# Tuning an antibody against a bacterial cold-shock protein

The binder, an antibody Fv, covers a patch of bacterial cold-shock protein where strands expose aromatic side chains, bordered by polar loops and a short helix. All structures and outcomes here are computed predictions, not laboratory measurements.

Target sequence: MSKGTVKWFNNQKGYGFICDEEGNDLFVHYSGIVSEMEYKTLKEGAEVEYEVSEGDKGPQAVNVKAV

Starting design: VH: QVQLKESGPGLVAPSQSLSITCTVSGFSLTDAYIHWVRQPPGKGLEWLGIIDIEGVKYYDSALMSRLSISKDNSKSQVFLKMNSLQSTDTAMYYCASEQAERGKVHVYWGQGTLVTVSA VL: DVLMTQTPLSLPVSLGDQASISCRSSQILQDSNGGTFLEWYLQKPGQSPKLLIYKVSTRASGVPDRFSGSGSGTDFTLKISGVEAEDLGVYYCFQMIQNSGTFGGGTQLEIK

Predicted complex (target, then binder):
Amino acid sequence: MSKGTVKWFNNQKGYGFICDEEGNDLFVHYSGIVSEMEYKTLKEGAEVEYEVSEGDKGPQAVNVKAV
Amino acid sequence: QVQLKESGPGLVAPSQSLSITCTVSGFSLTDAYIHWVRQPPGKGLEWLGIIDIEGVKYYDSALMSRLSISKDNSKSQVFLKMNSLQSTDTAMYYCASEQAERGKVHVYWGQGTLVTVSA
Amino acid sequence: DVLMTQTPLSLPVSLGDQASISCRSSQILQDSNGGTFLEWYLQKPGQSPKLLIYKVSTRASGVPDRFSGSGSGTDFTLKISGVEAEDLGVYYCFQMIQNSGTFGGGTQLEIK
């Protein structure tokens, strides 16, 4: 599990970015968020843990959870 | 190279249905949000709706009873359907791709296709 | 439904002037996650719109430094320092809170 901070998350569109410990931005989609709540979302500035999934368009954060 | 191209019927009679196809290249529809926007001649932009990477759709509230957006990821095509056309639906129709990569947001627009609703 | 009011409707300028365009929303645009998502587009004559600014103040790729966005709550501003001929056209603000998009009415930037 990697650690980072939510740069921003657009609740209406269901995507945003996590800034990793090296200062790189990783894409996150709401489907990659682990939450008990009905709406899967992230607060701007929150600390998170996540896994990196490699795809055709580059790395993306999955299994994202607030810590 | 990212490209979007709208293809529609041109002239449509009132009360009929509109179907427009947005054909995309240079990216996968599984990686993009697609907006539909129209612009009546000489007027401003009007947002119609969006389809997300997983196929979830939102529509303009005033038009939603007449609108349907769908896509075929394997054909790189997004579809707009609008029922019960009126002369006030005459407009240039655009599709636009919203893509997010490395902390940046990109929005790419097609050239638009004019649809005229005339008796 | 969120209304977006742009002023002025028409903004005549001389090349090299500073231009300032206002966009006001009928509701606060900060969402429950703390972000504010307000975009600016430019549509040049005969062309499709192009994104200039997103998230209030972030310039899109390739957009010159003379474009700057600011604002919060319901009041937002696009400023252009040192207007050039390629900047002429219609500017639109755009928001999508509550899962429904709304453009402002547009501001036409033109030569005096």

Numbering runs sequentially along each chain. Antibody residues are marked heavy or light; all others belong to the target. Each round mutates the current lead, initially the starting design.

## Round 1

Problem: Should we worry that heavy Y33K + R102Q + G103I might wreck binding?

Solution: Yes, predicted binding worsens sharply. In CDR-H1, heavy Tyr33 packs against Lys13 and Tyr15 and hydrogen-bonds to His29 and the Lys13 backbone. Heavy Arg102 and Gly103 only graze the target. Replacing a ring with a positive charge beside Lys13 is a plausible problem, but the variant has no reliable pose to inspect.

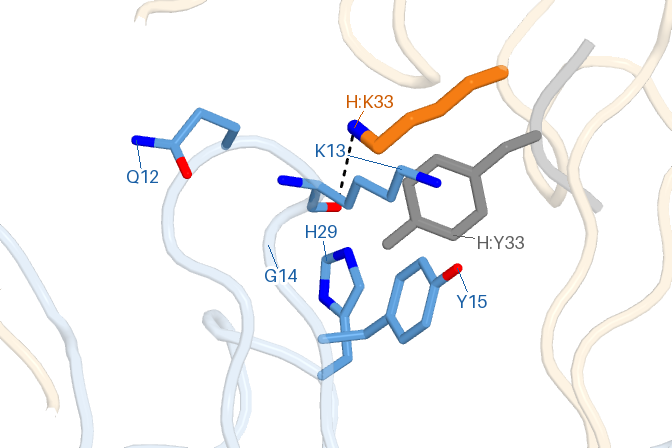
Heavy Y33K near target Lys13, Tyr15 and His29, with the old side chain gray, the new one orange and target residues blue. In every panel, a dashed line is a polar contact in that particular model; the text follows the consensus of the predictions, so the two can differ.

## Round 2

Problem: Is binding enhanced by heavy Y33W with light G34A + N99D?

Solution: No, it is predicted to be essentially unaltered, so the lead stays. Heavy Trp33 keeps the Lys13 backbone bond and packs on Tyr15, Phe27 and His29, suggesting room for a larger ring. Light Ala34 remains peripheral. Light Asp99 gains a backbone bond to Gln12, while bonds to Ser31 and Lys43 disappear elsewhere.

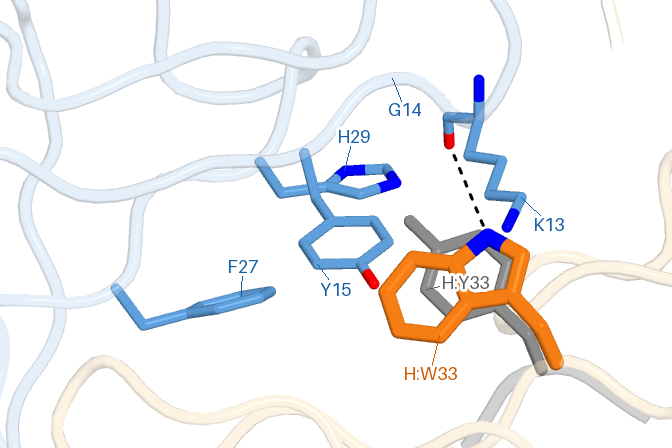
Heavy Y33W beside target Lys13, Tyr15, Phe27 and His29.

## Round 3

Problem: Where does heavy D31Y + A100K stand relative to the current lead?

Solution: Far behind in predicted binding, without a dependable pose. Heavy Asp31 rests against Lys57, and heavy Ala100 in CDR-H3 nestles among Tyr15, Phe17 and Phe27. A long, charged lysine probably fits that aromatic cluster poorly, although either mutation could be responsible.

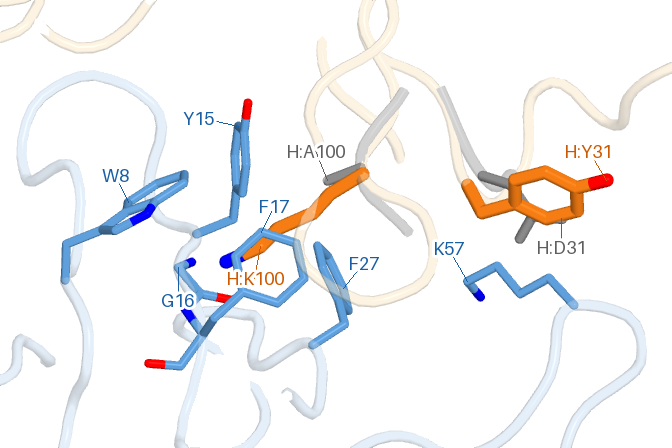
Heavy D31Y + A100K, laid onto the earlier pose, near target Tyr15, Phe17, Phe27 and Lys57.

## Round 4

Problem: Does heavy Y33P + E54R favor binding or disfavor it?

Solution: The prediction disfavors it. Heavy Pro33 retains only the Lys13 packing. Heavy Glu54 in CDR-H2 contacts His29 and Ser31, whereas arginine reaches Tyr30, Tyr39 and the Asn11 backbone. These new contacts apparently fail to repay the losses.

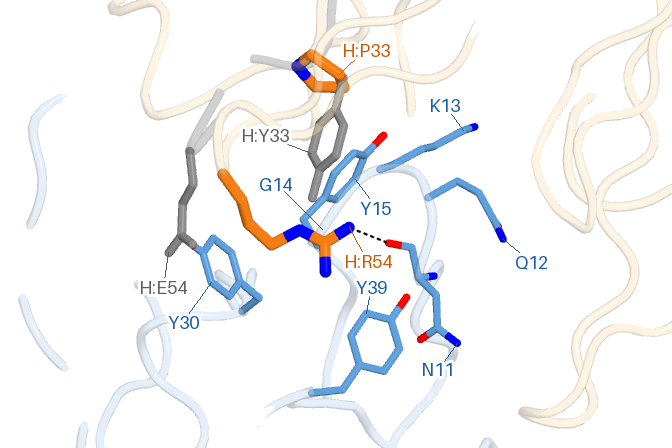
Heavy Y33P + E54R, with the old binder laid onto the new pose, near target Asn11, Lys13, Tyr30 and Tyr39.

## Round 5

Problem: Does heavy V105A with light G34S compromise binding?

Solution: Yes, severely, according to the prediction. Heavy Val105 in CDR-H3 packs on Trp8, which the shorter alanine merely brushes. Light Ser34 adds hydrogen bonds to Asn11 and the Phe9 backbone, but its CDR-L1 neighbors lose bonds to Thr41 and Lys43. Both uncovering Trp8 and disturbing this loop may be costly.

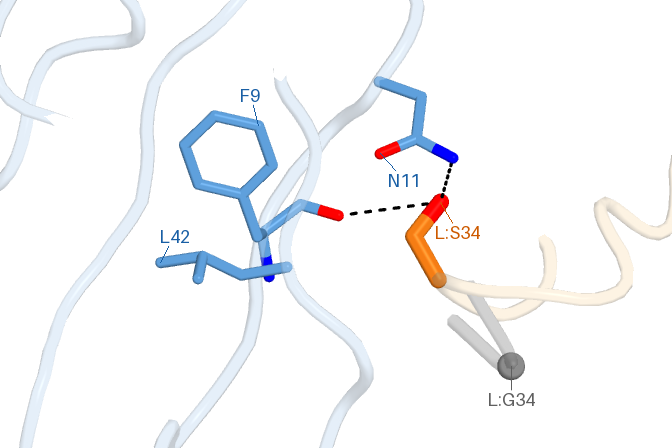
Light G34S beside target Phe9, Asn11 and Leu42.

## Round 6

Problem: Is there reason to fear that heavy Y33F + I53L might wreck binding?

Solution: No, it seems to leave predicted binding alone, and the lead is unchanged. Heavy Phe33 gives up tyrosine's hydrogen bonds but still packs on Lys13 and Tyr15. Heavy Leu53 contacts His29 as isoleucine does. The ring at heavy 33 appears to matter more than its hydroxyl.

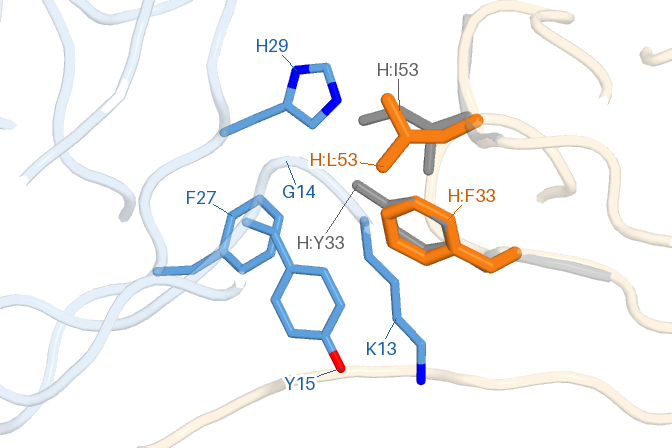
Heavy Y33F + I53L near target Lys13, Tyr15 and His29.

## Round 7

Problem: Is binding enhanced by heavy Y33R + R102G with light D31L?

Solution: No, it is predicted to be greatly diminished, and no convincing pose emerges. Heavy 33 again trades its ring for a positive charge near Lys13, while heavy Arg102 has little contact to lose. Leucine also cannot reproduce light Asp31's side-chain bond to the Asn11 backbone, so the blame may be shared.

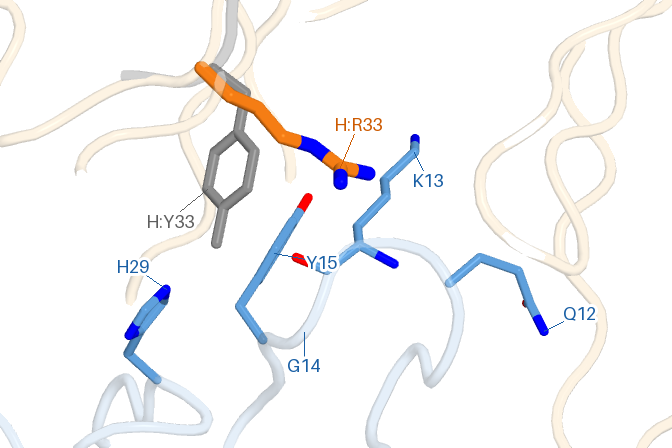
Heavy Y33R, laid onto the earlier pose, near target Lys13, Tyr15 and His29.

## Round 8

Problem: Where does heavy I53V with light D31W + N99S stand against the current lead?

Solution: Far behind, by prediction, with its placement uncertain. Valine shortens heavy Ile53, which lies against His29, and light Asn99 only skims Gln12. Tryptophan at light 31 may be too bulky for the polar loop around Asn11, though it is not tested alone.

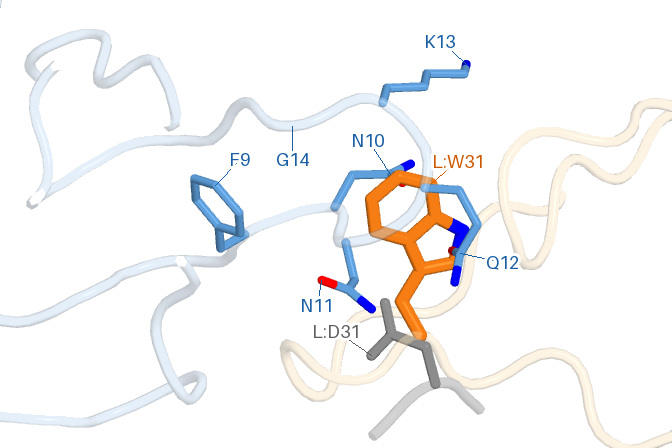
Light D31W, laid onto the earlier pose, near target Asn10, Asn11 and Gln12.

## Round 9

Problem: Does heavy D31S with light I97T favor or disfavor binding?

Solution: The prediction favors it, and this becomes the current lead. Heavy Ser31 keeps the Lys57 contact, and light Thr97 in CDR-L3 stays at the fringe of Gln12. Light Asn99 gains a backbone bond to Gln12, while light Asn33 stops packing on Thr41. These small changes do not clearly explain the gain.

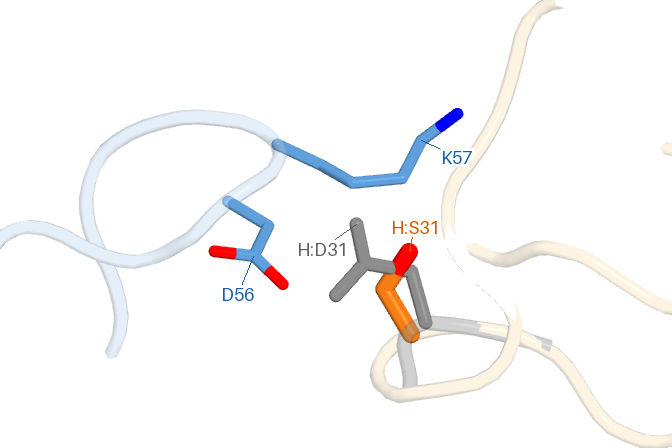
Heavy D31S beside target Asp56 and Lys57.

## Round 10

Problem: Does heavy E98D with light N33Q compromise binding?

Solution: Yes, the predicted loss is large. Heavy Asp98 preserves glutamate's salt bridge to Lys13 and hydrogen bond to Tyr15. Light Gln33 still reaches Leu42, Lys43 and Glu44 but loses asparagine's Thr41 bond. The pose shifts, and heavy Tyr33 comes off Tyr15. Side-chain length seems important at one or both sites, even with the chemistry conserved.

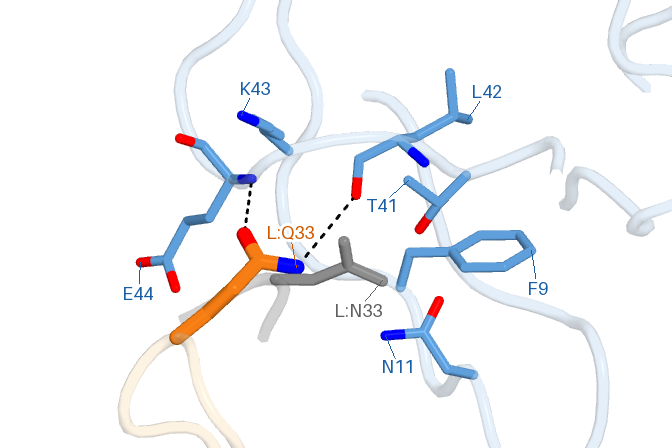
Light N33Q beside target Thr41, Leu42, Lys43 and Glu44.

## Round 11

Problem: Should we worry about heavy D52F + E98I wrecking binding?

Solution: Yes, predicted binding falls steeply, leaving no trustworthy pose. Isoleucine cannot supply heavy Glu98's salt bridge to Lys13 or its bond to Tyr15, a likely cause. Phenylalanine also adds bulk where heavy Asp52 only just reaches Tyr30.

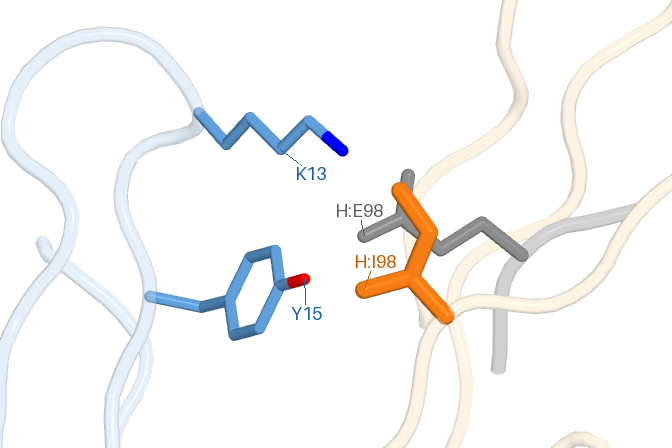
Heavy E98I beside target Lys13 and Tyr15.

## Round 12

Problem: Is binding enhanced by heavy Y33F + E101Y?

Solution: Yes, it is predicted to be enhanced, and both mutations join the lead. Heavy Phe33 sheds tyrosine's hydrogen bonds but holds onto Tyr15. Heavy Tyr101 packs on Lys57, which glutamate only grazes, and heavy Ser31 switches from Lys57 to a bond with Asp56. Round 6 hints that the new tyrosine contributes more, but neither mutation is isolated.

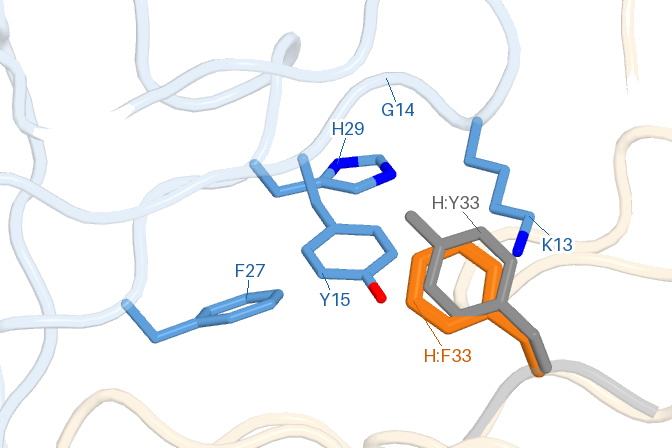
Heavy Y33F near target Tyr15, Phe27 and His29.

## Round 13

Problem: How does heavy D52S with light G35Q stand relative to the current lead?

Solution: It is predicted to fall far behind. Heavy Ser52 loses aspartate's faint contact with His29 and Tyr30. Light Gln35 packs on Trp8 and bonds to Glu44 and the Phe9 backbone, where glycine does little. However, existing bonds to Ser31, Asn11 and Lys43 vanish, suggesting that the mutations unsettle their loops.

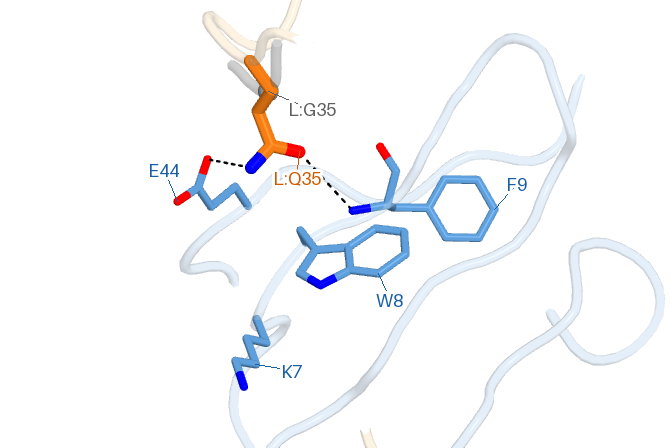
Light G35Q beside target Trp8, Phe9 and Glu44.

## Round 14

Problem: Does heavy E54L + Y58K with light D31Q favor or disfavor binding?

Solution: It favors predicted binding, and all three mutations are carried forward. Heavy Leu54 keeps the His29 packing while giving up the Ser31 bond. Heavy Lys58 bonds to the backbone of Gln12, a residue tyrosine hardly reaches. Light Gln31 retains the Asn11 backbone bond, packs on Asn11 and adds a bond to Asn10. Flexible hydrogen-bond donors seem to suit this loop, though the credit cannot be divided.

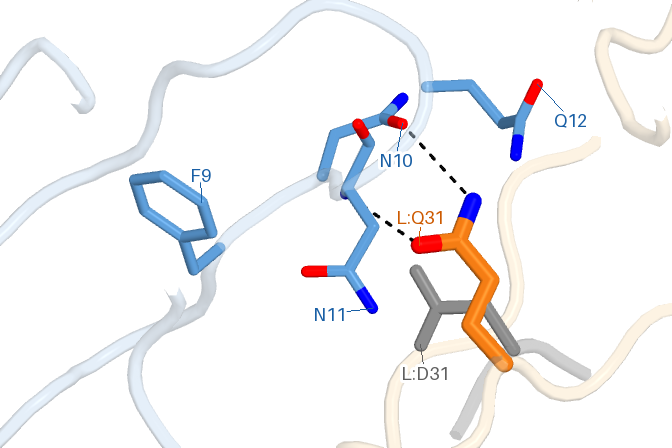
Light D31Q beside target Asn10, Asn11 and Gln12.

## Round 15

Problem: Does heavy K58R + G103E compromise binding?

Solution: Yes, predicted binding suffers heavily. Heavy Arg58 keeps the Gln12 backbone bond. Heavy Glu103 presses a negative charge against Asp25, which glycine only skirts. Repulsion is the likeliest explanation, perhaps with lost loop flexibility.

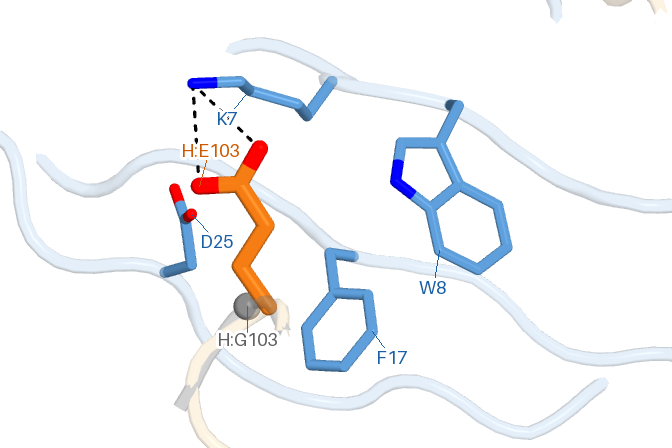
Heavy G103E near target Lys7, Phe17 and Asp25.

## Round 16

Problem: Should we be concerned that heavy L54A + V105G might wreck binding?

Solution: Yes, it is predicted to worsen greatly. Heavy Leu54 covers His29 and heavy Val105 covers Trp8, but neither smaller replacement keeps a steady contact. Heavy Phe33 also leaves Phe27 and His29, and heavy Lys104 approaches the like-charged Lys13. As in round 5, trimming heavy Val105 accompanies a large loss.

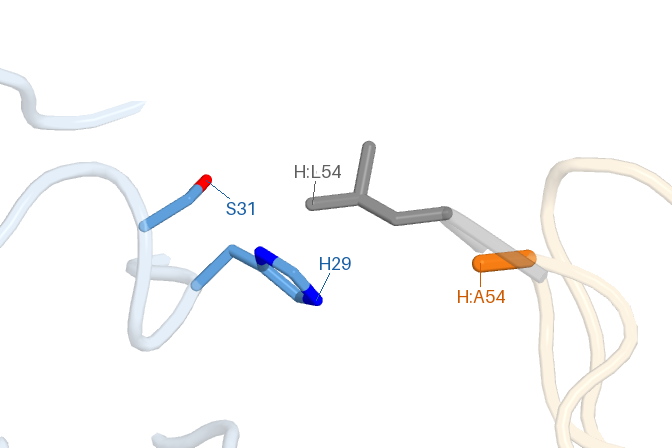
Heavy L54A near target His29 and Ser31.

## What this target wants

The best design comes from round 14 and carries heavy D31S + Y33F + E54L + Y58K + E101Y with light D31Q + I97T. Its predicted binding is far better than the start's, and its interface is confidently modelled.

Final design: VH: QVQLKESGPGLVAPSQSLSITCTVSGFSLTSAFIHWVRQPPGKGLEWLGIIDILGVKKYDSALMSRLSISKDNSKSQVFLKMNSLQSTDTAMYYCASEQAYRGKVHVYWGQGTLVTVSA VL: DVLMTQTPLSLPVSLGDQASISCRSSQILQQSNGGTFLEWYLQKPGQSPKLLIYKVSTRASGVPDRFSGSGSGTDFTLKISGVEAEDLGVYYCFQMTQNSGTFGGGTQLEIK

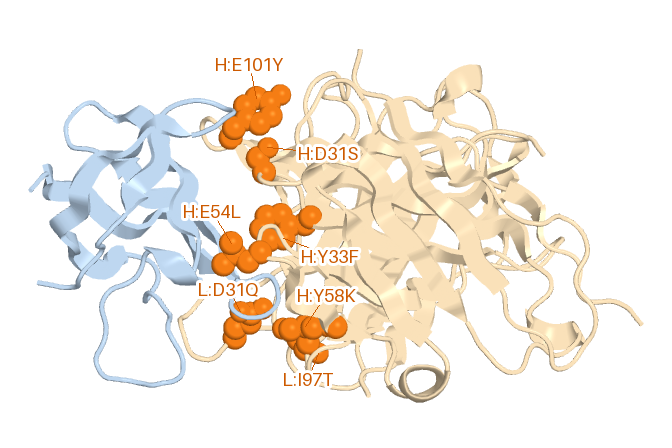
The final complex, with the target pale blue, the binder pale orange and side chains that differ from the start as orange spheres.

The predictions favor nonpolar cover for the target's rings: an aromatic at heavy 33, a small alanine at heavy 100, valine at heavy 105 and light Phe37 against Trp8, and aliphatic side chains at heavy 53 and 54 against His29.

Around that core, they favor acidic partners for Lys13 (heavy Glu98 and light Glu39), light Lys55 opposite Glu44, and heavy Tyr101 against Lys57. The polar loops suit hydrogen-bonding residues of the right reach, namely light Gln31, light Asn33 and heavy Lys58.

Although every mutation is tested in combination, the predictions argue against positive charge at heavy 33 or 100, an acid at heavy 103, large hydrophobes at light 31, replacing the glycines at light 34 and 35 with polar residues, and shortening the side chains over Trp8 and His29.